Substitutions in a minibinder against a DUF1876 domain-containing protein

The target is a DUF1876 domain-containing protein from Actinomycetes.

Target sequence: MKQEVMTAMETIVGCDIEMEFRELGPLTEAVVRLRMHDGTEILAQGRANRNPDDPAQPRVGEEIAAARALNNLAHRLISKAGGDIEEVTHAKAHLVM

Starting binder sequence: MSLKEELLEIYRRFRSIELDLARLISRLKELEDSSDNPEENLREVIQLFRFIFQQVAEMFQAFLARFEELFREFEED

Nothing here was measured in an experiment: all structures and effects on binding are computational predictions.

We begin with F49I, after which predicted binding is reduced. Phe49, on the binder's second helix, lies against the target's Met36, Lys80, Ala81 and Asp84. Isoleucine is also hydrophobic, but shorter and branched near the backbone, so it may not cover that patch as a flat ring does. This variant cannot be placed on the target with confidence, and we keep the starting design as our parent sequence, the one on which variants are built.

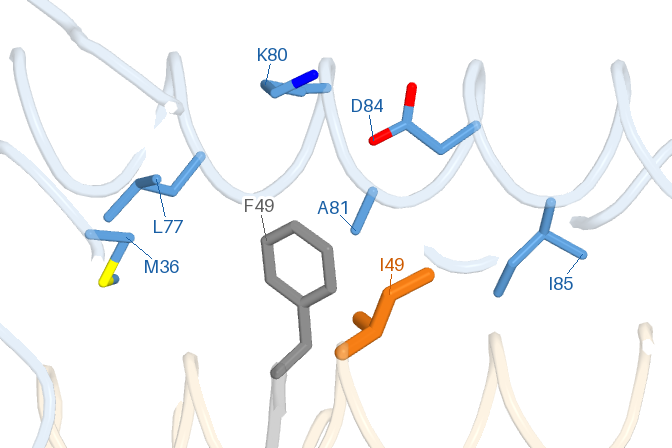
F49I near the target's Met36, Lys80, Ala81 and Asp84, with the old side chain gray, the new one orange and target residues blue. Throughout, dashed lines are the polar contacts of just the one model drawn; the text counts only contacts that most of the models share.

F49Y renders the binder more potent at binding the target, according to the prediction. Tyrosine keeps the ring's contacts and adds a hydrogen bond to the target's Asp84. A ring with a polar tip seems well suited to a patch that is hydrophobic but edged with charge. Tyr49 joins the parent sequence.

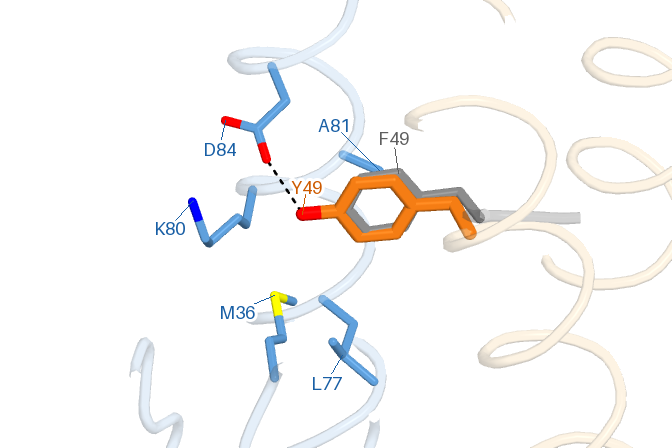
F49Y beside the target's Met36, Leu77, Lys80, Ala81 and Asp84.

With I17D, modelled binding goes down sharply. Ile17, on the binder's first helix, rests against the target's Asn71 and His75. Those neighbors are polar, but aspartate offers little surface for packing, and its charge is costly to shield from water. No reliable bound arrangement emerges, so this explanation is an inference. Ile17 stays.

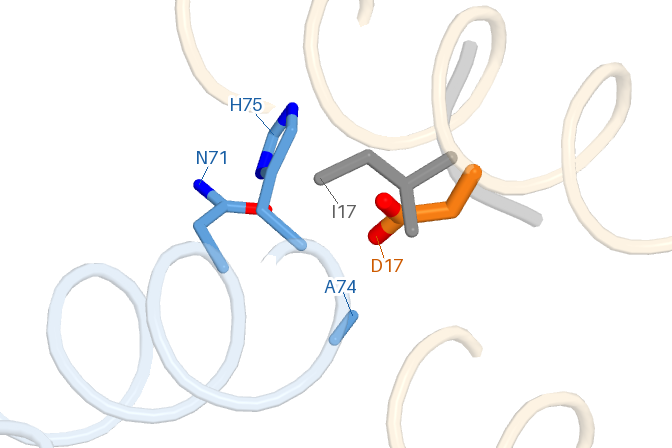
I17D, overlaid on the earlier design's pose, near the target's Asn71, Ala74 and His75.

Predicted binding after F60Y is essentially unchanged. Phe60, on the second helix, packs against the target's Leu70 and Ala74. Tyrosine keeps Leu70 and forms hydrogen bonds to its backbone and to Asn71, but loses Ala74. Elsewhere, the binder's Ile17 and Phe51 lose contact with the target's His75 and Val13, respectively. The new bonds may simply offset the lost packing, and we keep Phe60.

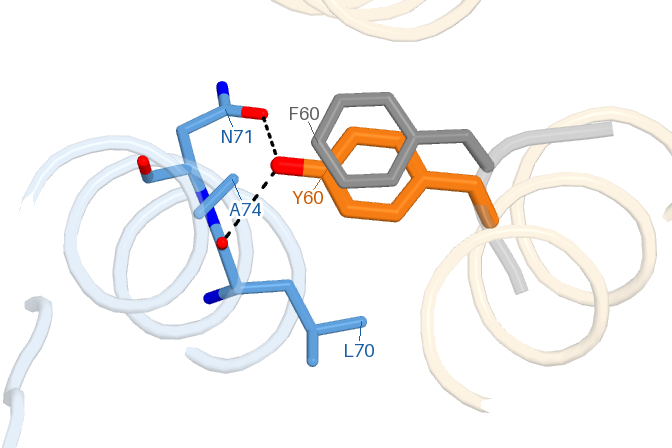
F60Y beside the target's Leu70, Asn71 and Ala74.

F63H makes for a more potent binder in the model. Farther along the second helix, Phe63 touches the target's Ala66 and Leu70. Histidine keeps Ala66 and now both packs against and hydrogen-bonds to the target's Glu63. A polar ring plausibly suits this acidic neighbor better, although packing also shifts elsewhere. We carry His63 forward.

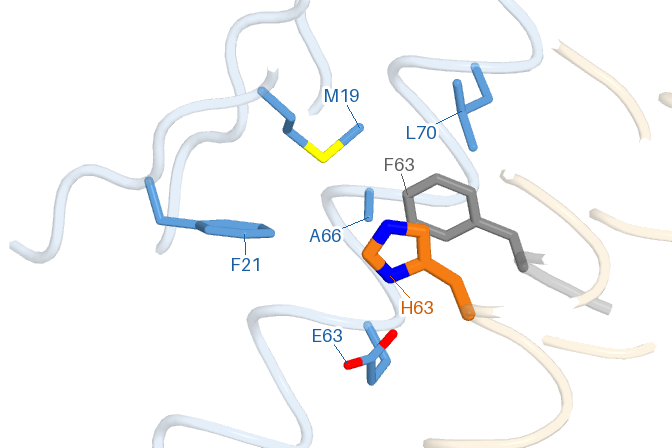
F63H near the target's Glu63, Ala66 and Leu70, with the old binder overlaid on the new pose.

What happens with D20N is that computed binding stays about where it was. Asp20, on the first helix, only grazes the target's Ile78, and asparagine makes no lasting contact. The charge seems to matter little at this fringe, and the parent sequence is unchanged.

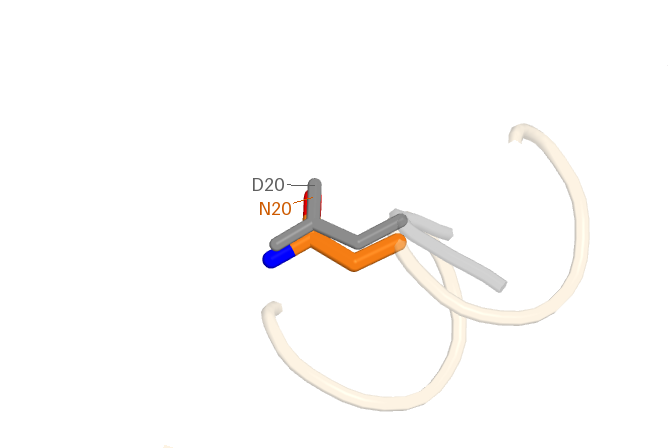
D20N, with no target residue near enough to be drawn.

After L3K/H63L, predicted binding is greatly reduced. Leu3, at the start of the first helix, hardly reaches the target, whereas Lys3 forms a salt bridge with the target's Asp54 and packs against Val60. The binder's Leu63 contacts the target's Glu63, Ala66 and Ala67, but cannot make histidine's hydrogen bond. That loss may contribute, though we cannot separate the two substitutions, and neither is kept.

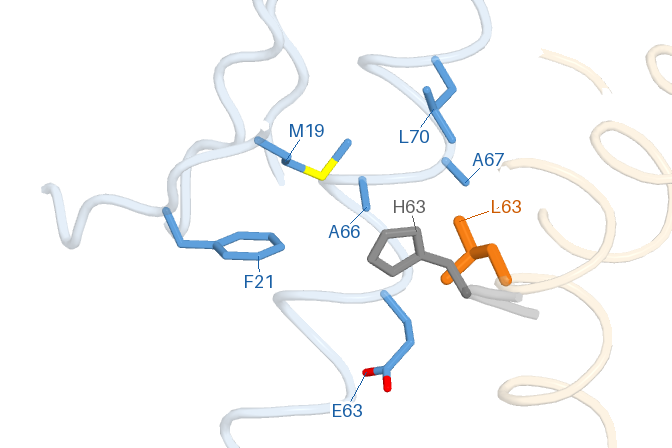
H63L near the target's Glu63, Ala66, Ala67 and Leu70.

L48K is predicted to render the binder far more potent. Leu48, on the second helix, only brushes the target's Gly14 and Met36. Lysine, long and positively charged, reaches Asp38 in a target loop and forms a salt bridge. Nearby, the binder's Val45 gains contact with the target's Ile85, and Tyr49 with Leu77. The likely benefit is that an underused position now has a charged partner. Lys48 enters the parent sequence.

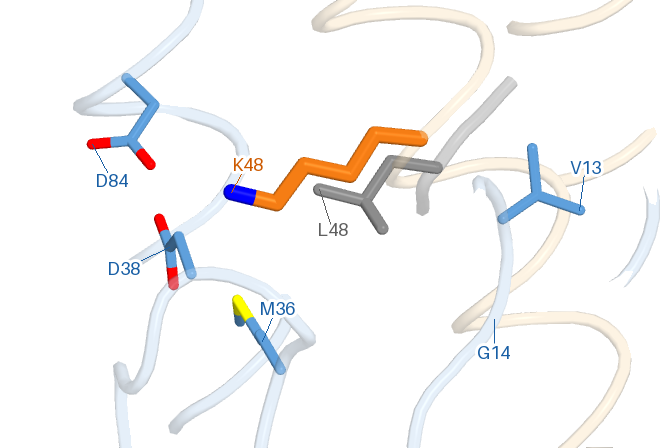
L48K near the target's Gly14, Met36 and Asp38.

When I17D is made in this newer parent sequence, modelled binding again falls steeply. Ile17 packs against the target's Asn71, while aspartate scarcely touches Asn71 or His75. The binder's second helix also loses contacts with the target's Leu77, Ile85 and Val88. Seeing the same result in two backgrounds suggests that a short, charged side chain is a poor fit here, and we retain isoleucine.

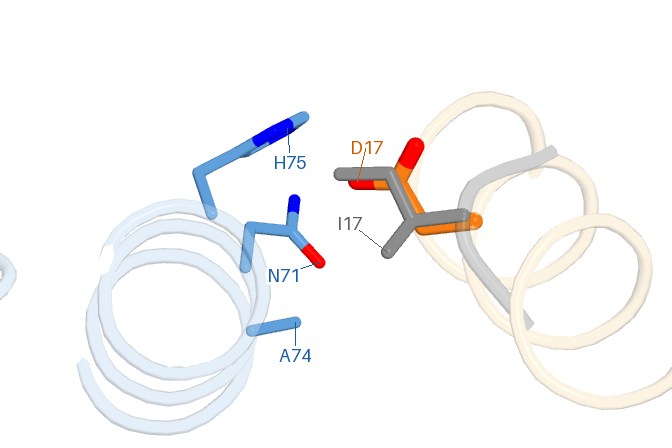
I17D beside the target's Asn71, Ala74 and His75.

Binding after F14A is computed to be weaker. Phe14, on the first helix, covers the target's Ala67 and Leu70; alanine reaches neither and only skims Asn71. The binder's Ile10 and Arg13 gain hydrogen bonds to the target's Asn71 and Asn72, respectively, but these apparently do not make up for the packing lost here and elsewhere. The substitution is dropped.

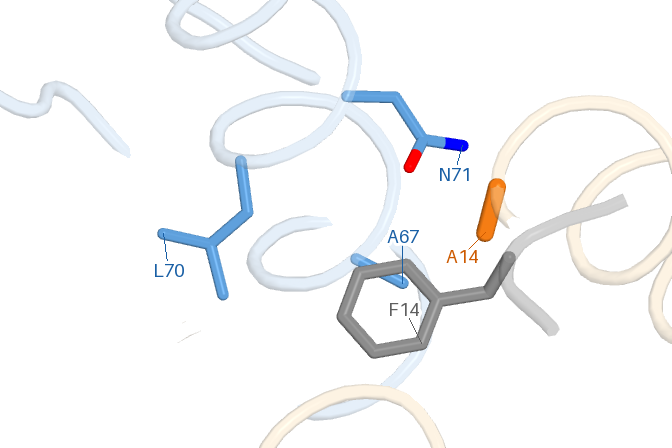
F14A near the target's Ala67, Leu70 and Asn71.

F53I leaves the binder much less potent in the prediction. From the second helix, Phe53 spans the target's Leu77, Ile78 and Ala81, whereas isoleucine reaches only Leu77. Other contacts go too, including a hydrogen bond from the binder's Gln55 to the backbone of the target's Cys15. Hydrophobicity alone seems insufficient without the ring's breadth, so Phe53 remains.

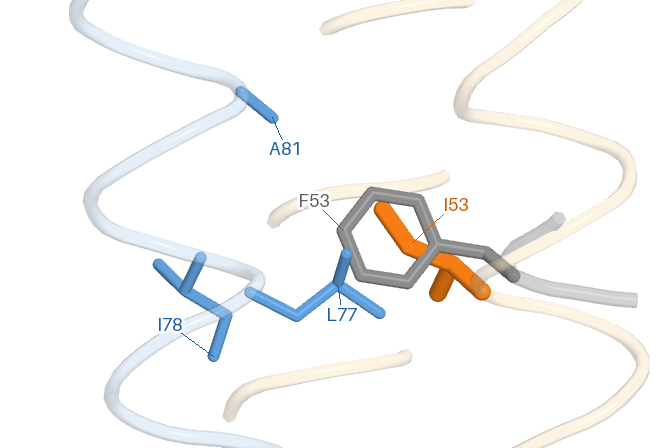
F53I beside the target's Leu77, Ile78 and Ala81.

With F14L/A62I, predicted binding goes up. Leu14 gives up the target's Leu70 but, unlike alanine, still packs against Ala67, and the binder's Ile10 gains contact with the target's Ile64. Position 62, on the second helix, makes no persistent target contact as alanine or isoleucine, so any effect there is probably indirect. The contacts do not clearly explain the gain, and we cannot assign it to either substitution. Both go into the parent sequence.

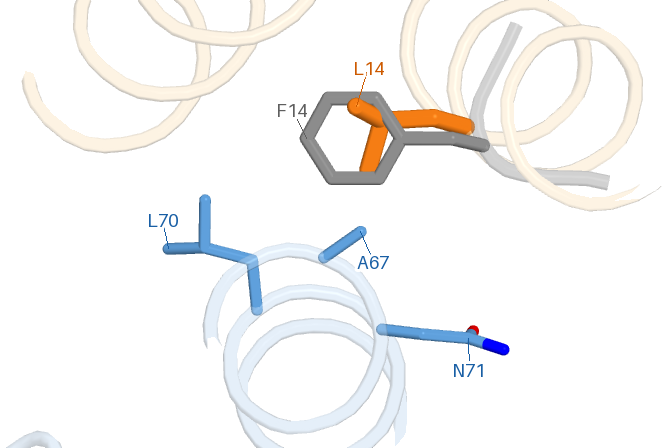
F14L near the target's Ala67, Leu70 and Asn71.

Modelled binding after I52A is about the same. Ile52, on the second helix, sits among the target's Cys15, Leu34, Met36 and Leu77, and alanine keeps only Met36 and Leu77. Meanwhile, the binder's Lys48 adds packing against the target's Asp38 and a hydrogen bond to Thr40. That may compensate, but the contacts leave this tolerance largely unexplained. We stay with Ile52.

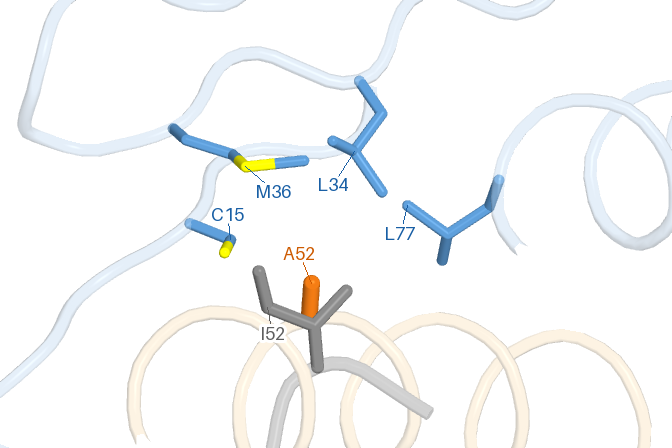
I52A among the target's Cys15, Leu34, Met36 and Leu77.

E39S/F51I is expected to render the binder neither more nor less potent. Glu39, in the loop between the binder's helices, rests against the target's Lys92, while serine only just reaches Val88. On the second helix, Ile51 touches the target's Val13 as Phe51 does. Smaller side chains seem acceptable here, at least together, but the pair is not adopted.

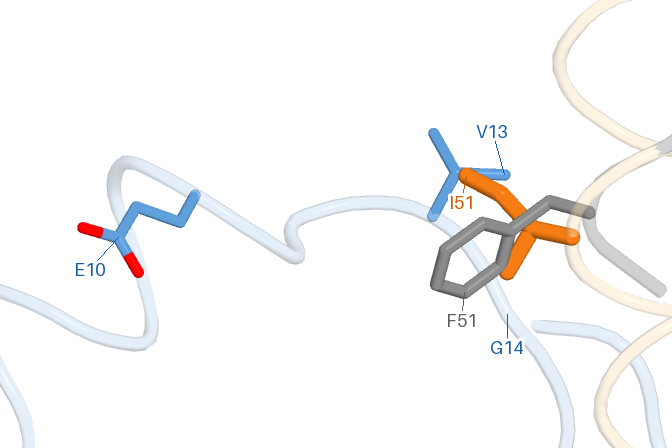
F51I near the target's Glu10, Val13 and Gly14.

With Q55A, computed binding more or less stays put. Gln55 packs against the target's Cys15 and hydrogen-bonds to its backbone; alanine makes only glancing contact with the target's Cys15 and Ile17. Perhaps the bond is worth little more than the bonds to water it replaces. The parent sequence keeps Gln55.

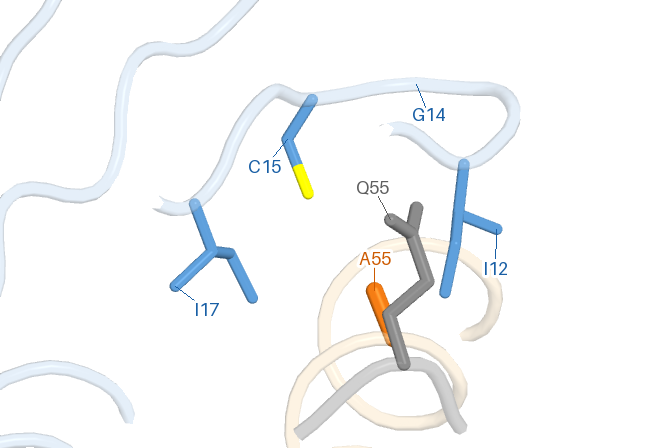
Q55A near the target's Gly14, Cys15 and Ile17.

After L7W/K48Y, predicted binding is far weaker. On the first helix, Trp7 keeps leucine's contact with the target's Ile64 and adds Val60. Tyr48 packs against the target's Val13, Met36 and His37 and hydrogen-bonds to the backbone of Gly14 and His37. However, the salt bridge to Asp38 is gone, and the binder's Val45, Tyr49 and Ile52 lose some packing. The missing charge is a plausible cause, though the bulky tryptophan could also be responsible. We keep neither substitution.

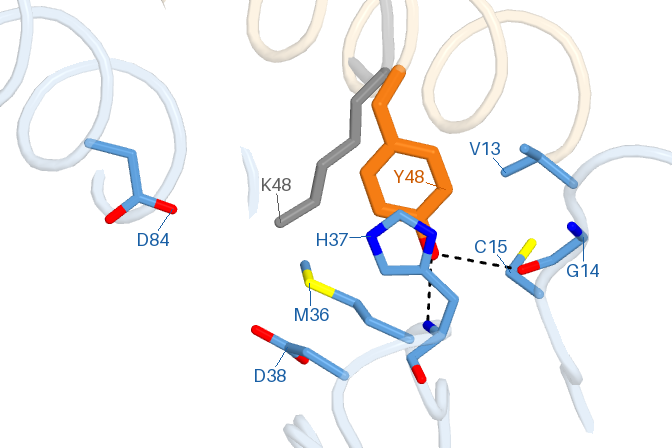
K48Y near the target's Val13, Gly14, Met36, His37 and Asp38.

L24I makes the binder no more or less potent in the model. Both leucine and isoleucine reach from the first helix to the target's Ile78, although the binder's Tyr49 loses contact with the target's Lys80 in this variant. Either hydrophobic shape appears to serve, and Leu24 stays.

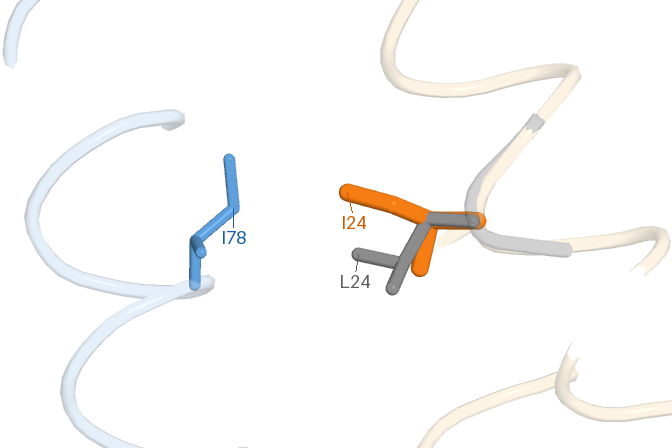
L24I beside the target's Ile78.

The best design overall therefore carries F14L/L48K/F49Y/A62I/F63H. It is predicted to bind far better than the starting design, with a confidently modelled interface.

Final binder sequence: MSLKEELLEIYRRLRSIELDLARLISRLKELEDSSDNPEENLREVIQKYRFIFQQVAEMFQIHLARFEELFREFEED

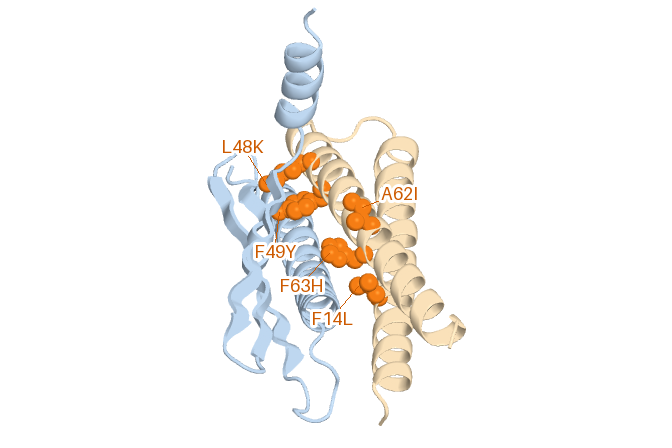
The final complex, with the target pale blue, the binder pale orange and the side chains that differ from the start as orange spheres.

So what does this target want from a binder? The predictions favor broad packing along its helical face, supported by well-placed polar groups. On the binder's second helix, they favor phenylalanine at 53 over the target's Leu77, Ile78 and Ala81, and tyrosine at 49, which packs and also bonds to the target's Asp84. They favor lysine at 48, facing the target's Asp38, and histidine at 63, facing the target's Glu63. At binder position 60, either phenylalanine or tyrosine serves against the target's Leu70.

On the binder's first helix, the predictions favor keeping isoleucine at 17 and a hydrophobic side chain at 14 large enough to reach the target's Ala67, with leucine tested only alongside Ile62. Binder positions 20, 24, 52 and 55, and 39 and 51 together, tolerate the substitutions tried.

The predictions argue against isoleucine in place of the rings at 49 and 53, aspartate at 17, alanine at 14, and the pairs L3K/H63L and L7W/K48Y. Both pairs add contacts but give up a polar partner on the target, so extra contacts alone are a poor guide to predicted binding.